The target is the transcription elongation factor Spt5 from Archaeoglobi.
Target sequence: MSKFFLLKTTANQEKVVANLMEMAVKKYQLSVYSIMSPKEVKGYVFVEAEGMEDLLKAIRGVPHVKGVVKGEVGFHEIEHFLVPRKAAEQIKEGYRVEIVSGPFKGEMAVVKRVDEAKNEITVELIDAVVPIPITVKADHVRVIDRMEEEV
Starting binder design: NESVKELLKKAKKNPKKPSALLDYLQKYAEETGSDIDVILRKDSLVVFLPENNVYIIFFVDFESLLR

Here is the predicted structure of the unmutated complex.
Amino acid sequence: MSKFFLLKTTANQEKVVANLMEMAVKKYQLSVYSIMSPKEVKGYVFVEAEGMEDLLKAIRGVPHVKGVVKGEVGFHEIEHFLVPRKAAEQIKEGYRVEIVSGPFKGEMAVVKRVDEAKNEITVELIDAVVPIPITVKADHVRVIDRMEEEV
Amino acid sequence: NESVKELLKKAKKNPKKPSALLDYLQKYAEETGSDIDVILRKDSLVVFLPENNVYIIFFVDFESLLR
Repeated sequence: MSKFFLLKTTANQEKVVANLMEMAVKKYQLSVYSIMSPKEVKGYVFVEAEGMEDLLKAIRGVPHVKGVVKGEVGFHEIEHFLVPRKAAEQIKEGYRVEIVSGPFKGEMAVVKRVDEAKNEITVELIDAVVPIPITVKADHVRVIDRMEEEV
Repeated sequence: NESVKELLKKAKKNPKKPSALLDYLQKYAEETGSDIDVILRKDSLVVFLPENNVYIIFFVDFESLLR
């Protein structure tokens, strides 16, 4: 069973560290199985390996490595960064969104209905002369403004 | 993304060592229509998940992926 470790790096050097580790893993045929860098977690790299010894060999001489976080990381913490969150669960009626895919790409719209089960939303374009409801996948919009708070 | 799904499936079937992360990612690719960007290197597979903004390197048997 593979183990997951957390490597501390210089912020914004995560890909450099990962690529240099890749070279070491291949050169010395280390028991490192995956290297993951979630952009939202700056200064950290997740490493899947058979043991700590394999990780330590993979980072030997690699610049920008600050250290290894003590202990193992549970897979549920790794899974957290990979779980697809249905975009519709994070969108409410009244939100303003930008459409980022499809024939209406670049248009601003207001959310009128949310269908979480289908992961779809119904929006009305802000600049339309006639309010025409358009149904798009929730993954195909970017939230600009949340619903205004009550005064 | 059908070619990406096949590449991930091949990588899962013929690993040099089992990867729990690769196993999960293959299921993710089968179950979702999410974008997955893939670059095949010699003996590694580089994966980028643009929606999650996650960069991953897997170690794979290059010859098995070419078949």
All structures here, and every verdict on whether a mutation helps or hurts binding, come from computer prediction; no experiment has confirmed them.

The first design carries Ile57→Ala + Phe58→Tyr, two neighbours on the binder's third strand. It underperforms the starting design in silico by a wide margin, so the start remains the running best. In the start, Ile57 lies against the target's Ala18 and Glu22 and pairs backbone to backbone with its Ile35, while Phe58 rests on the target's Ser34. The variant gives no pose reliable enough to read contacts from. Alanine's smaller side chain probably fills the space near Ala18 less well, but the two mutations cannot be separated here.

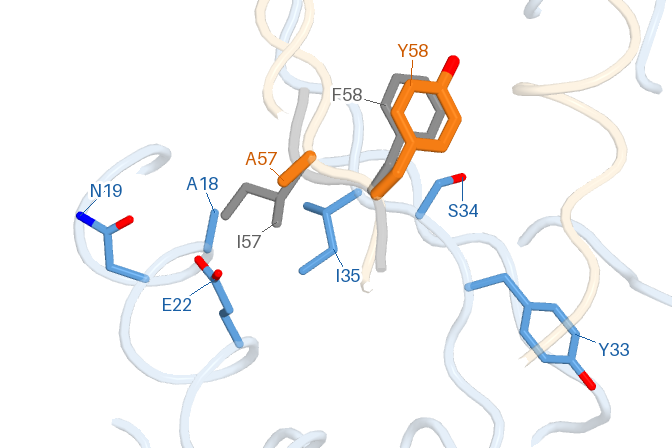
Ile57→Ala and Phe58→Tyr, with the old side chains in gray, the new ones in orange, and target residues including Ala18, Glu22, Ser34 and Ile35 in blue. Here and below, any dashes link polar atoms that lie close in one sampled model; a bond that most other predictions lack is treated as absent in the text.

The next design combines Asn1→Ser + Val4→Pro + Ala20→Arg: one change at the chain's start, one in the first helix, one in the second. In silico it outperforms the start, and it becomes the running best. Residues 1 and 4 have no steady contact with the target before or after. Position 20 does: alanine touches the target's Phe4, whereas arginine covers both Met1 and Phe4 and its side chain hydrogen-bonds to the backbone of Ser2. The binder's own backbone bond to the target's Glu48 is kept. The longer, polar-tipped side chain plausibly helps by reaching more of the target, though the three mutations arrive together.

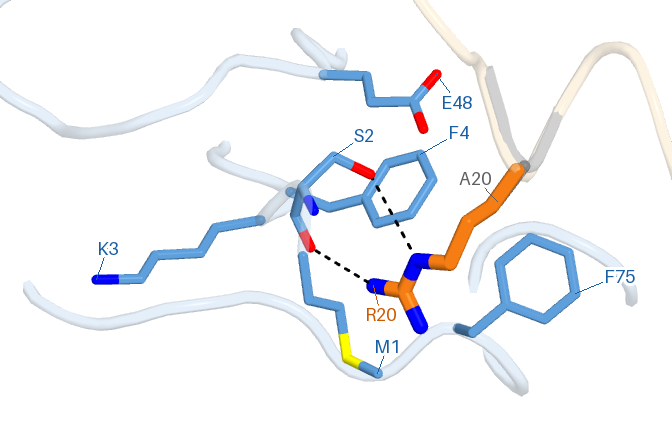
Ala20→Arg beside the target's Met1, Ser2, Phe4 and Glu48.

Ile56→Leu + Phe59→Leu follows, both on the third strand. This design underperforms the running best, which is kept. On paper little changes: residue 56 still sits on the target's Met36, and residue 59 still touches Glu22, Val25, Lys26, Val32, Tyr33 and Ile35 while pairing with Tyr33 through its backbone. The binder's Asp43 even gains contact with the target's Lys26. The contacts therefore don't explain the loss; the missing aromatic ring at 59 is one possible reason.

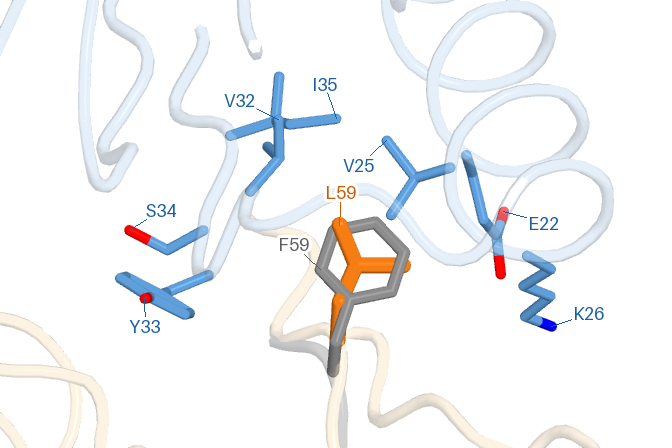
Phe59→Leu among the target's Glu22, Val25, Lys26, Val32, Tyr33 and Ile35.

Now come Lys42→Gln, in a loop, + Tyr55→Gln + Phe59→Tyr, both on the third strand. Measured against the running best, the design underperforms in silico and is set aside. Gln42 loses a backbone hydrogen bond to the target's Lys26. Gln55 keeps its backbone pairing with Ser37 but gives up Tyr55's contact with Lys15 and hydrogen bond to Asn19. Tyr59 gains a side-chain bond to the backbone of the target's Ala18, yet no longer touches Lys26. Asp43 adds a salt bridge to that lysine, which evidently doesn't compensate. Losing the aromatic ring at 55 may matter, but the blame can't be divided.

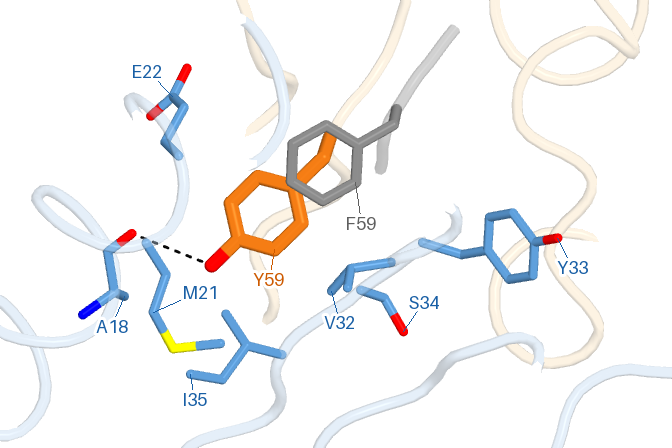
Phe59→Tyr beside the target's Ala18, Glu22, Val32, Tyr33 and Ile35.

Asp43→Asn + Glu51→Ile + Asn53→Asp alters two loop residues and the beginning of the third strand. The result underperforms, and the running best is unchanged. Residue 43 only grazes the target's Lys26 either way. Ile51 settles against Pro84, which Glu51 had merely brushed. Asp53 retains the backbone pairing with the target's Lys39 and adds a salt bridge to it. Since the visible contacts improve while the prediction worsens, they offer no explanation: an added salt bridge is not automatically a gain.

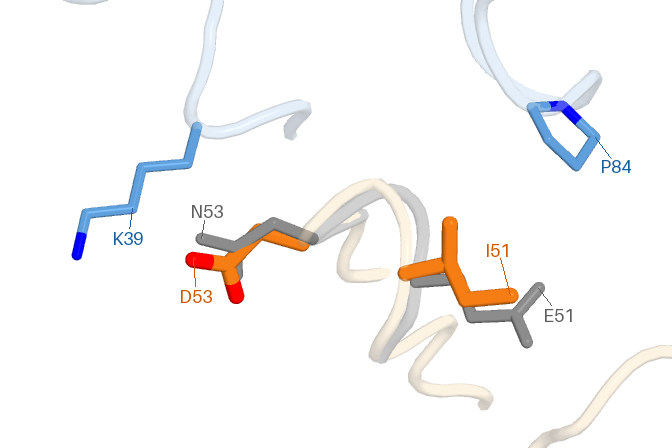
Asn53→Asp and Glu51→Ile near the target's Lys39 and Pro84.

The following design has Pro18→Ile, in a loop, + Tyr55→Gln + Ile57→Asn, on the third strand. It falls far short of the running best in silico and is not carried forward. Ile18 gains a firmer contact with the target's Tyr33. Gln55 again forfeits Lys15 and Asn19, and Asn57 keeps only its backbone pairing with Ile35, leaving Ala18 and Glu22 uncovered. Elsewhere, Arg20 loses Phe4 and Leu21 loses Met36. A likely contributor is the polar asparagine where a greasy side chain had been, though Tyr55→Gln may share the cost.

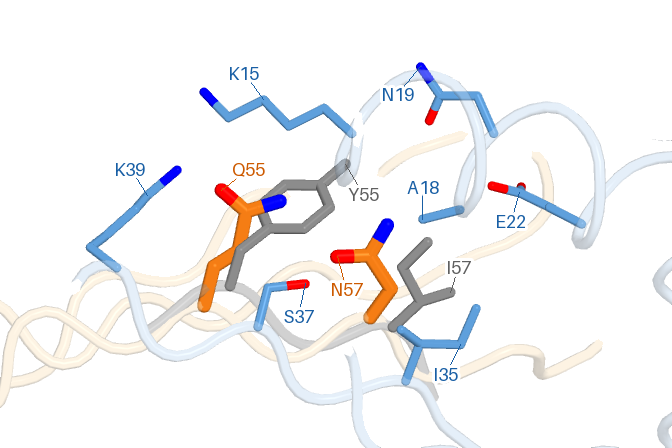
Ile57→Asn and Tyr55→Gln near the target's Lys15, Ala18, Asn19, Glu22, Ile35 and Ser37.

Two adjacent loop residues and one in the third helix change in Pro18→Gly + Ser19→Ala + Glu63→Asp. This design underperforms, leaving the running best in place. Gly18 forms a backbone hydrogen bond to the target's Ser2. Ala19 lies against Tyr33 but loses the hydrogen bond that Ser19 makes to Glu48. The binder's Lys17 also loses its contacts with Leu30 and Tyr33. Residue 63 has no steady contact in either version. Alanine's lack of a polar group to offer Glu48 is a reasonable suspect, not a proven one.

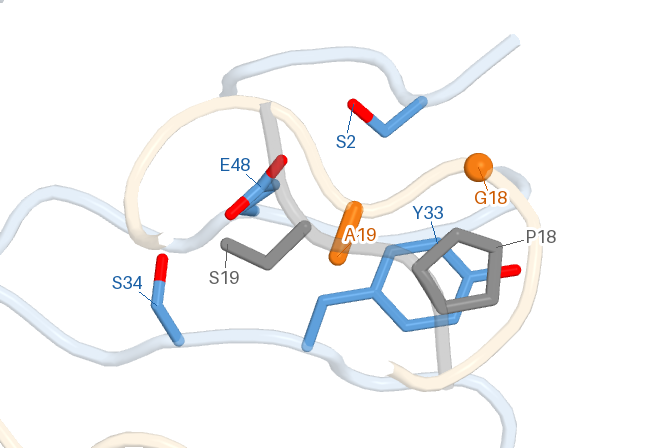
Ser19→Ala and Pro18→Gly near the target's Ser2, Tyr33 and Glu48.

Arg20→Trp + Arg41→His replaces an arginine in the second helix and another on the first strand. The design underperforms the running best by a large margin and is dropped. Trp20 still touches the target's Phe4 and keeps the backbone bond to Glu48, but loses Met1 and the side-chain bond to Ser2's backbone. His41 has no steady contact, whereas Arg41 lies along Glu22 and forms a salt bridge with it. Lost positive charge beside that glutamate is a plausible cause, inseparable here from the change at 20.

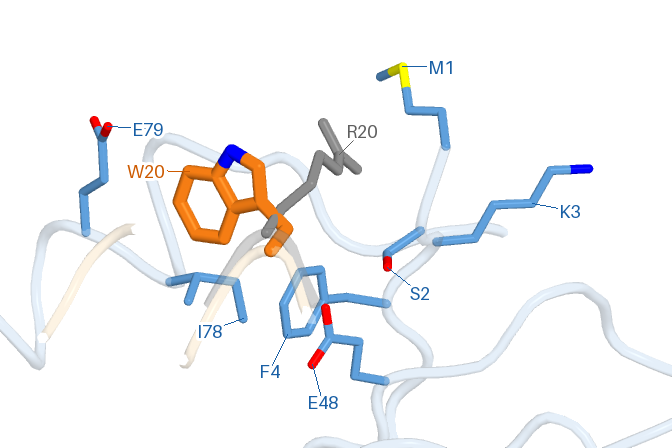
Arg20→Trp near the target's Met1, Ser2, Phe4 and Glu48.

Next is Leu49→Ile + Ile57→Val, on the second and third strands. Even these conservative swaps underperform in silico, and the running best stands. Residue 49 grazes the target's Leu82 in both forms. Val57 keeps its backbone pairing with Ile35 but, being slightly smaller, no longer makes steady contact with Ala18 or Glu22. Around it, Arg41, Lys42 and Ser44 lose some contacts with the target's Glu22 and Lys26, while Tyr28 gains a bond to Leu82's backbone. The shorter side chain at 57 may be what leaves this patch less well filled.

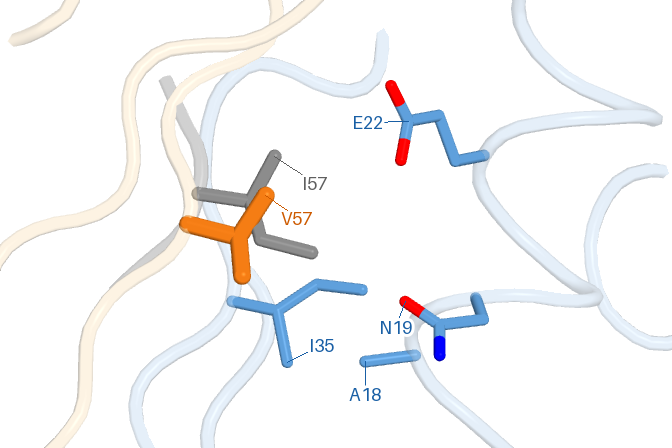
Ile57→Val beside the target's Ala18, Glu22 and Ile35.

Arg20→Pro + Tyr24→Phe, both in the second helix, + Val54→Ile, on the third strand, make up the next design. It underperforms, so nothing is carried forward. Pro20 touches the target's Phe4 and Phe75 but loses Met1 and the hydrogen bonds to Ser2 and Glu48. Phe24 retains Phe75, Glu79 and Leu82 and adds Val83; Ile54 likewise gains Phe81 and Leu82. More greasy contact does not rescue the design, perhaps because proline cannot replace arginine's polar reach.

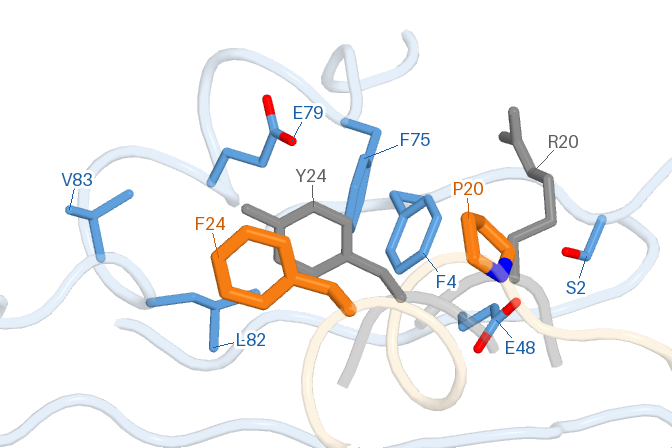
Arg20→Pro and Tyr24→Phe near the target's Ser2, Phe4, Glu48, Phe75, Glu79, Leu82 and Val83.

Asn52→Tyr, in a loop, is joined by Ile56→Asn + Phe58→Lys on the third strand. The combination underperforms drastically, and the running best is retained. In that design, Asn52's side chain hydrogen-bonds to the backbone of the target's Phe81, Leu82 and Val83, Ile56 covers Met36, and Phe58 sits on Ser34. No trustworthy pose emerges for the variant, so its contacts can't be compared. Polar asparagine is a poor chemical match for Met36, which may be part of the problem.

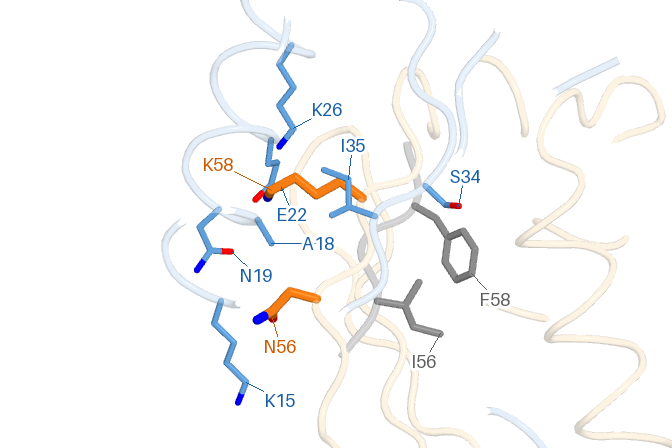
Phe58→Lys and Ile56→Asn laid onto the earlier design's pose, with target residues including Lys15, Ala18, Ser34 and Ile35.

Then comes Tyr24→Phe, in the second helix, + Ile57→Ser + Phe59→Asn, on the third strand. Against the running best it underperforms heavily and is discarded. Phe24 again adds Val83 to its existing contacts. Ser57 gains a hydrogen bond to the target's Glu22 but loses Ala18. Asn59 bonds to Val32's backbone, yet touches only Val25 and Tyr33 of the six residues that Phe59 covers. Two smaller, polar side chains on a largely greasy surface probably cost more than their new hydrogen bonds return.

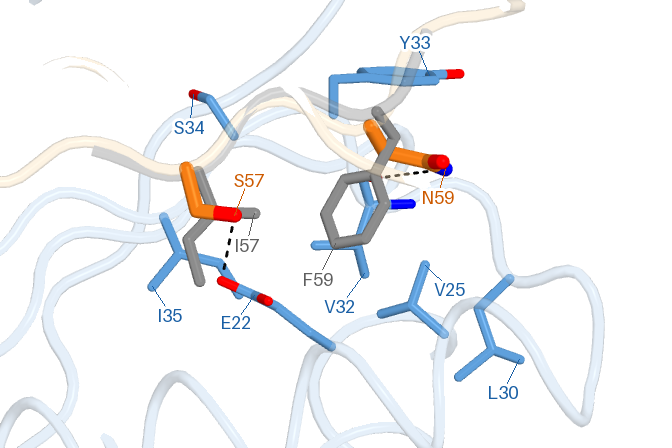
Phe59→Asn and Ile57→Ser near the target's Glu22, Val25, Val32, Tyr33 and Ile35.

Arg41→Gln + Asn52→Ile pairs a first-strand mutation with one in a loop. The pair underperforms in silico; the running best is unchanged. Gln41 only skims the target's Glu22 and Lys26, and the salt bridge to Glu22 is gone. Ile52 gains Leu82 but gives up all the side-chain bonds to the backbone of Phe81, Leu82 and Val83. Uncharged glutamine cannot replace arginine's attraction to Glu22, a likely but not isolated cause.

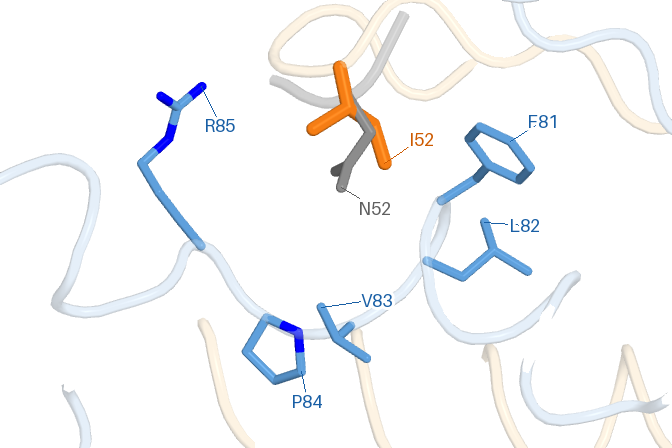
Asn52→Ile near the target's Phe81, Leu82, Val83 and Pro84.

The loop and third strand change again with Asn52→Thr + Phe58→Leu. This design outperforms its predecessor and takes over as the running best. Thr52 also loses the bonds to Phe81, Leu82 and Val83, but rests against the target's Pro84, which the binder's Glu51 now covers too. Leu58 only skims Tyr33 and Ser34, while Leu21 picks up Ser34. Lys17 loses its bond to Leu30's backbone. These mixed changes don't clearly account for the gain, and neither mutation can claim it alone.

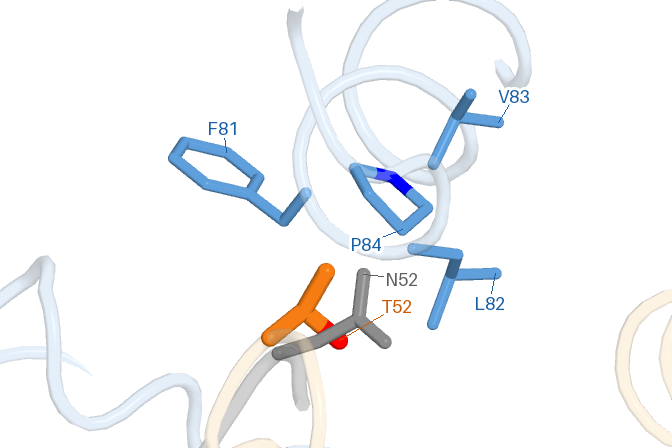
Asn52→Thr near the target's Phe81, Leu82, Val83 and Pro84.

Lys16→Ser + Ser19→Ala, both in a loop, + Asn53→Glu, on the third strand, are tested on this new background. The design underperforms it and goes no further. Residue 16 has no steady contact before or after. Ala19 once more trades the bond to the target's Glu48 for contact with Tyr33, and Leu21 loses Phe4. Glu53 keeps the backbone pairing with Lys39 and adds a salt bridge. The lost polar group at 19 may outweigh that extra charge pairing.

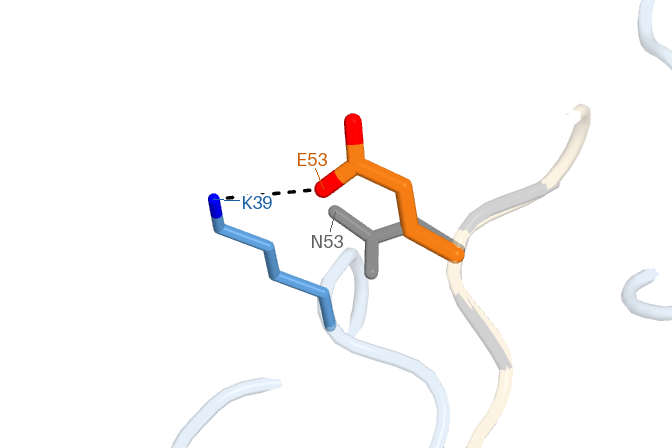
Asn53→Glu beside the target's Lys39.

Ser44→Thr + Ile57→Ala touches the second and third strands. It underperforms, and the running best holds. Thr44 keeps the hydrogen bond to the target's Glu22 but loses the one to Lys26. Ala57 retains only the backbone pairing with Ile35, abandoning Ala18 and Glu22. Asp43 gains a salt bridge to Lys26, and Thr52 a bond to Phe81's backbone, but Leu21, Arg41 and Lys42 each lose a contact. Alanine's small size at 57 is again a sensible, unproven explanation.

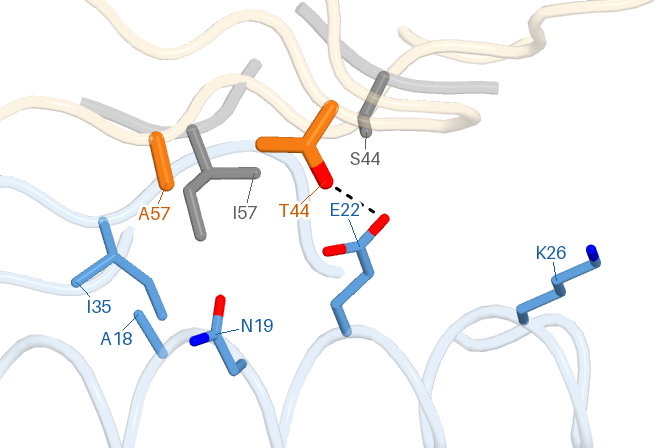
Ile57→Ala and Ser44→Thr near the target's Ala18, Glu22, Lys26 and Ile35.

With Ser19→His, in a loop, + Ser44→Asp, on the second strand, the design underperforms the running best by a wide margin and is rejected. His19 only skims the target's Glu48, losing serine's hydrogen bond. Asp44 forms a salt bridge with Lys26 but places its negative charge near Glu22, to which Ser44 had hydrogen-bonded. Arg41, Lys42 and Phe59 also lose contacts nearby. Repulsion between the binder's aspartate and the target's glutamate is a likely contributor.

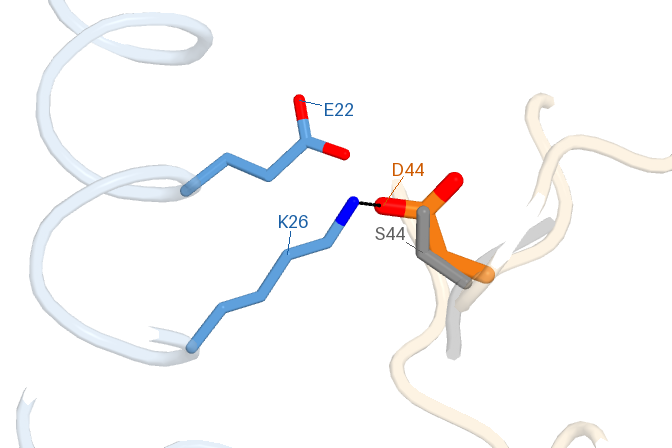
Ser44→Asp between the target's Glu22 and Lys26.

Lys12→Arg, in the first helix, + Pro18→Gly, in a loop, + Asn53→Glu, on the third strand, form another design. In silico it neither outperforms nor underperforms: it is about level with the running best and doesn't replace it. Residue 12 stays clear of the target. Gly18 lightly meets Ser2, Tyr33 and Glu48, and Glu53 again adds a salt bridge to Lys39 while preserving the backbone pairing. That visible gain brings no predicted advantage, perhaps because the new charge pairing is offset elsewhere.

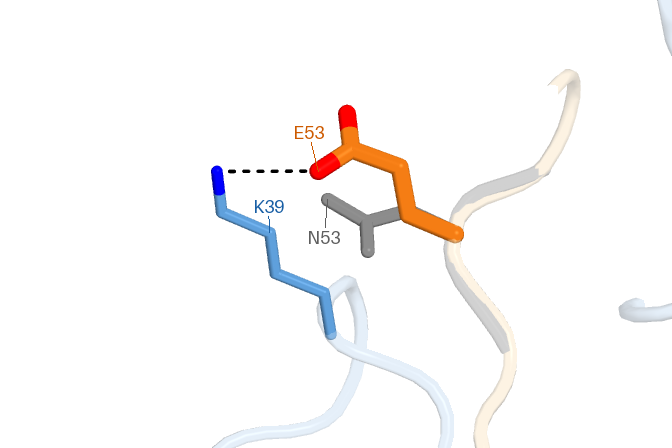
Asn53→Glu beside the target's Lys39.

The overall best is therefore the design with Asn52→Thr + Phe58→Leu, which also carries Asn1→Ser + Val4→Pro + Ala20→Arg from earlier. It is predicted to bind better than the start.
Final design: SESPKELLKKAKKNPKKPSRLLDYLQKYAEETGSDIDVILRKDSLVVFLPETNVYIILFVDFESLLR

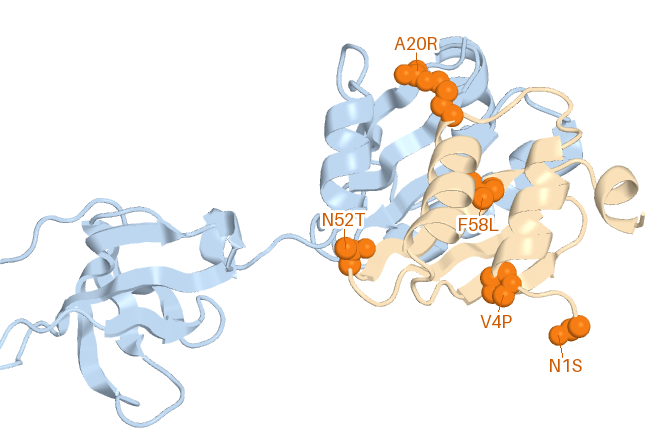
The whole final complex, with the target in pale blue, the binder in pale orange, and the side chains that differ from the start as orange spheres.

What this target wants, as far as the predictions go, is a binder whose third strand pairs with its Ile35 and Ser37 region and presents well-fitted side chains. Position 57 favors isoleucine against Ala18 and Glu22: valine, alanine, serine and asparagine all appear in weaker designs. Position 59 favors phenylalanine, since leucine, tyrosine and asparagine all come with losses, and position 56 favors isoleucine against Met36. Tyrosine at 55, reaching Lys15 and Asn19, looks worth keeping over glutamine.

Around this core, the predictions favor polar and charged partners. Arginine at 41 suits the target's Glu22, and small, neutral serine at 44 can bond to both Glu22 and Lys26; a negative charge there is best avoided. Serine at 19 suits Glu48 better than alanine or histidine seems to. Arginine at 20, spanning Phe4 and the Ser2 backbone, looks preferable to tryptophan or proline.

Some positions call for caution. Threonine at 52 and leucine at 58 succeed together, so their separate value is unknown. Acidic residues at 53 gain a salt bridge to Lys39 without any predicted benefit. Nearly all these lessons come from mutations made in combination, so they are preferences to test, one change at a time where possible, rather than rules.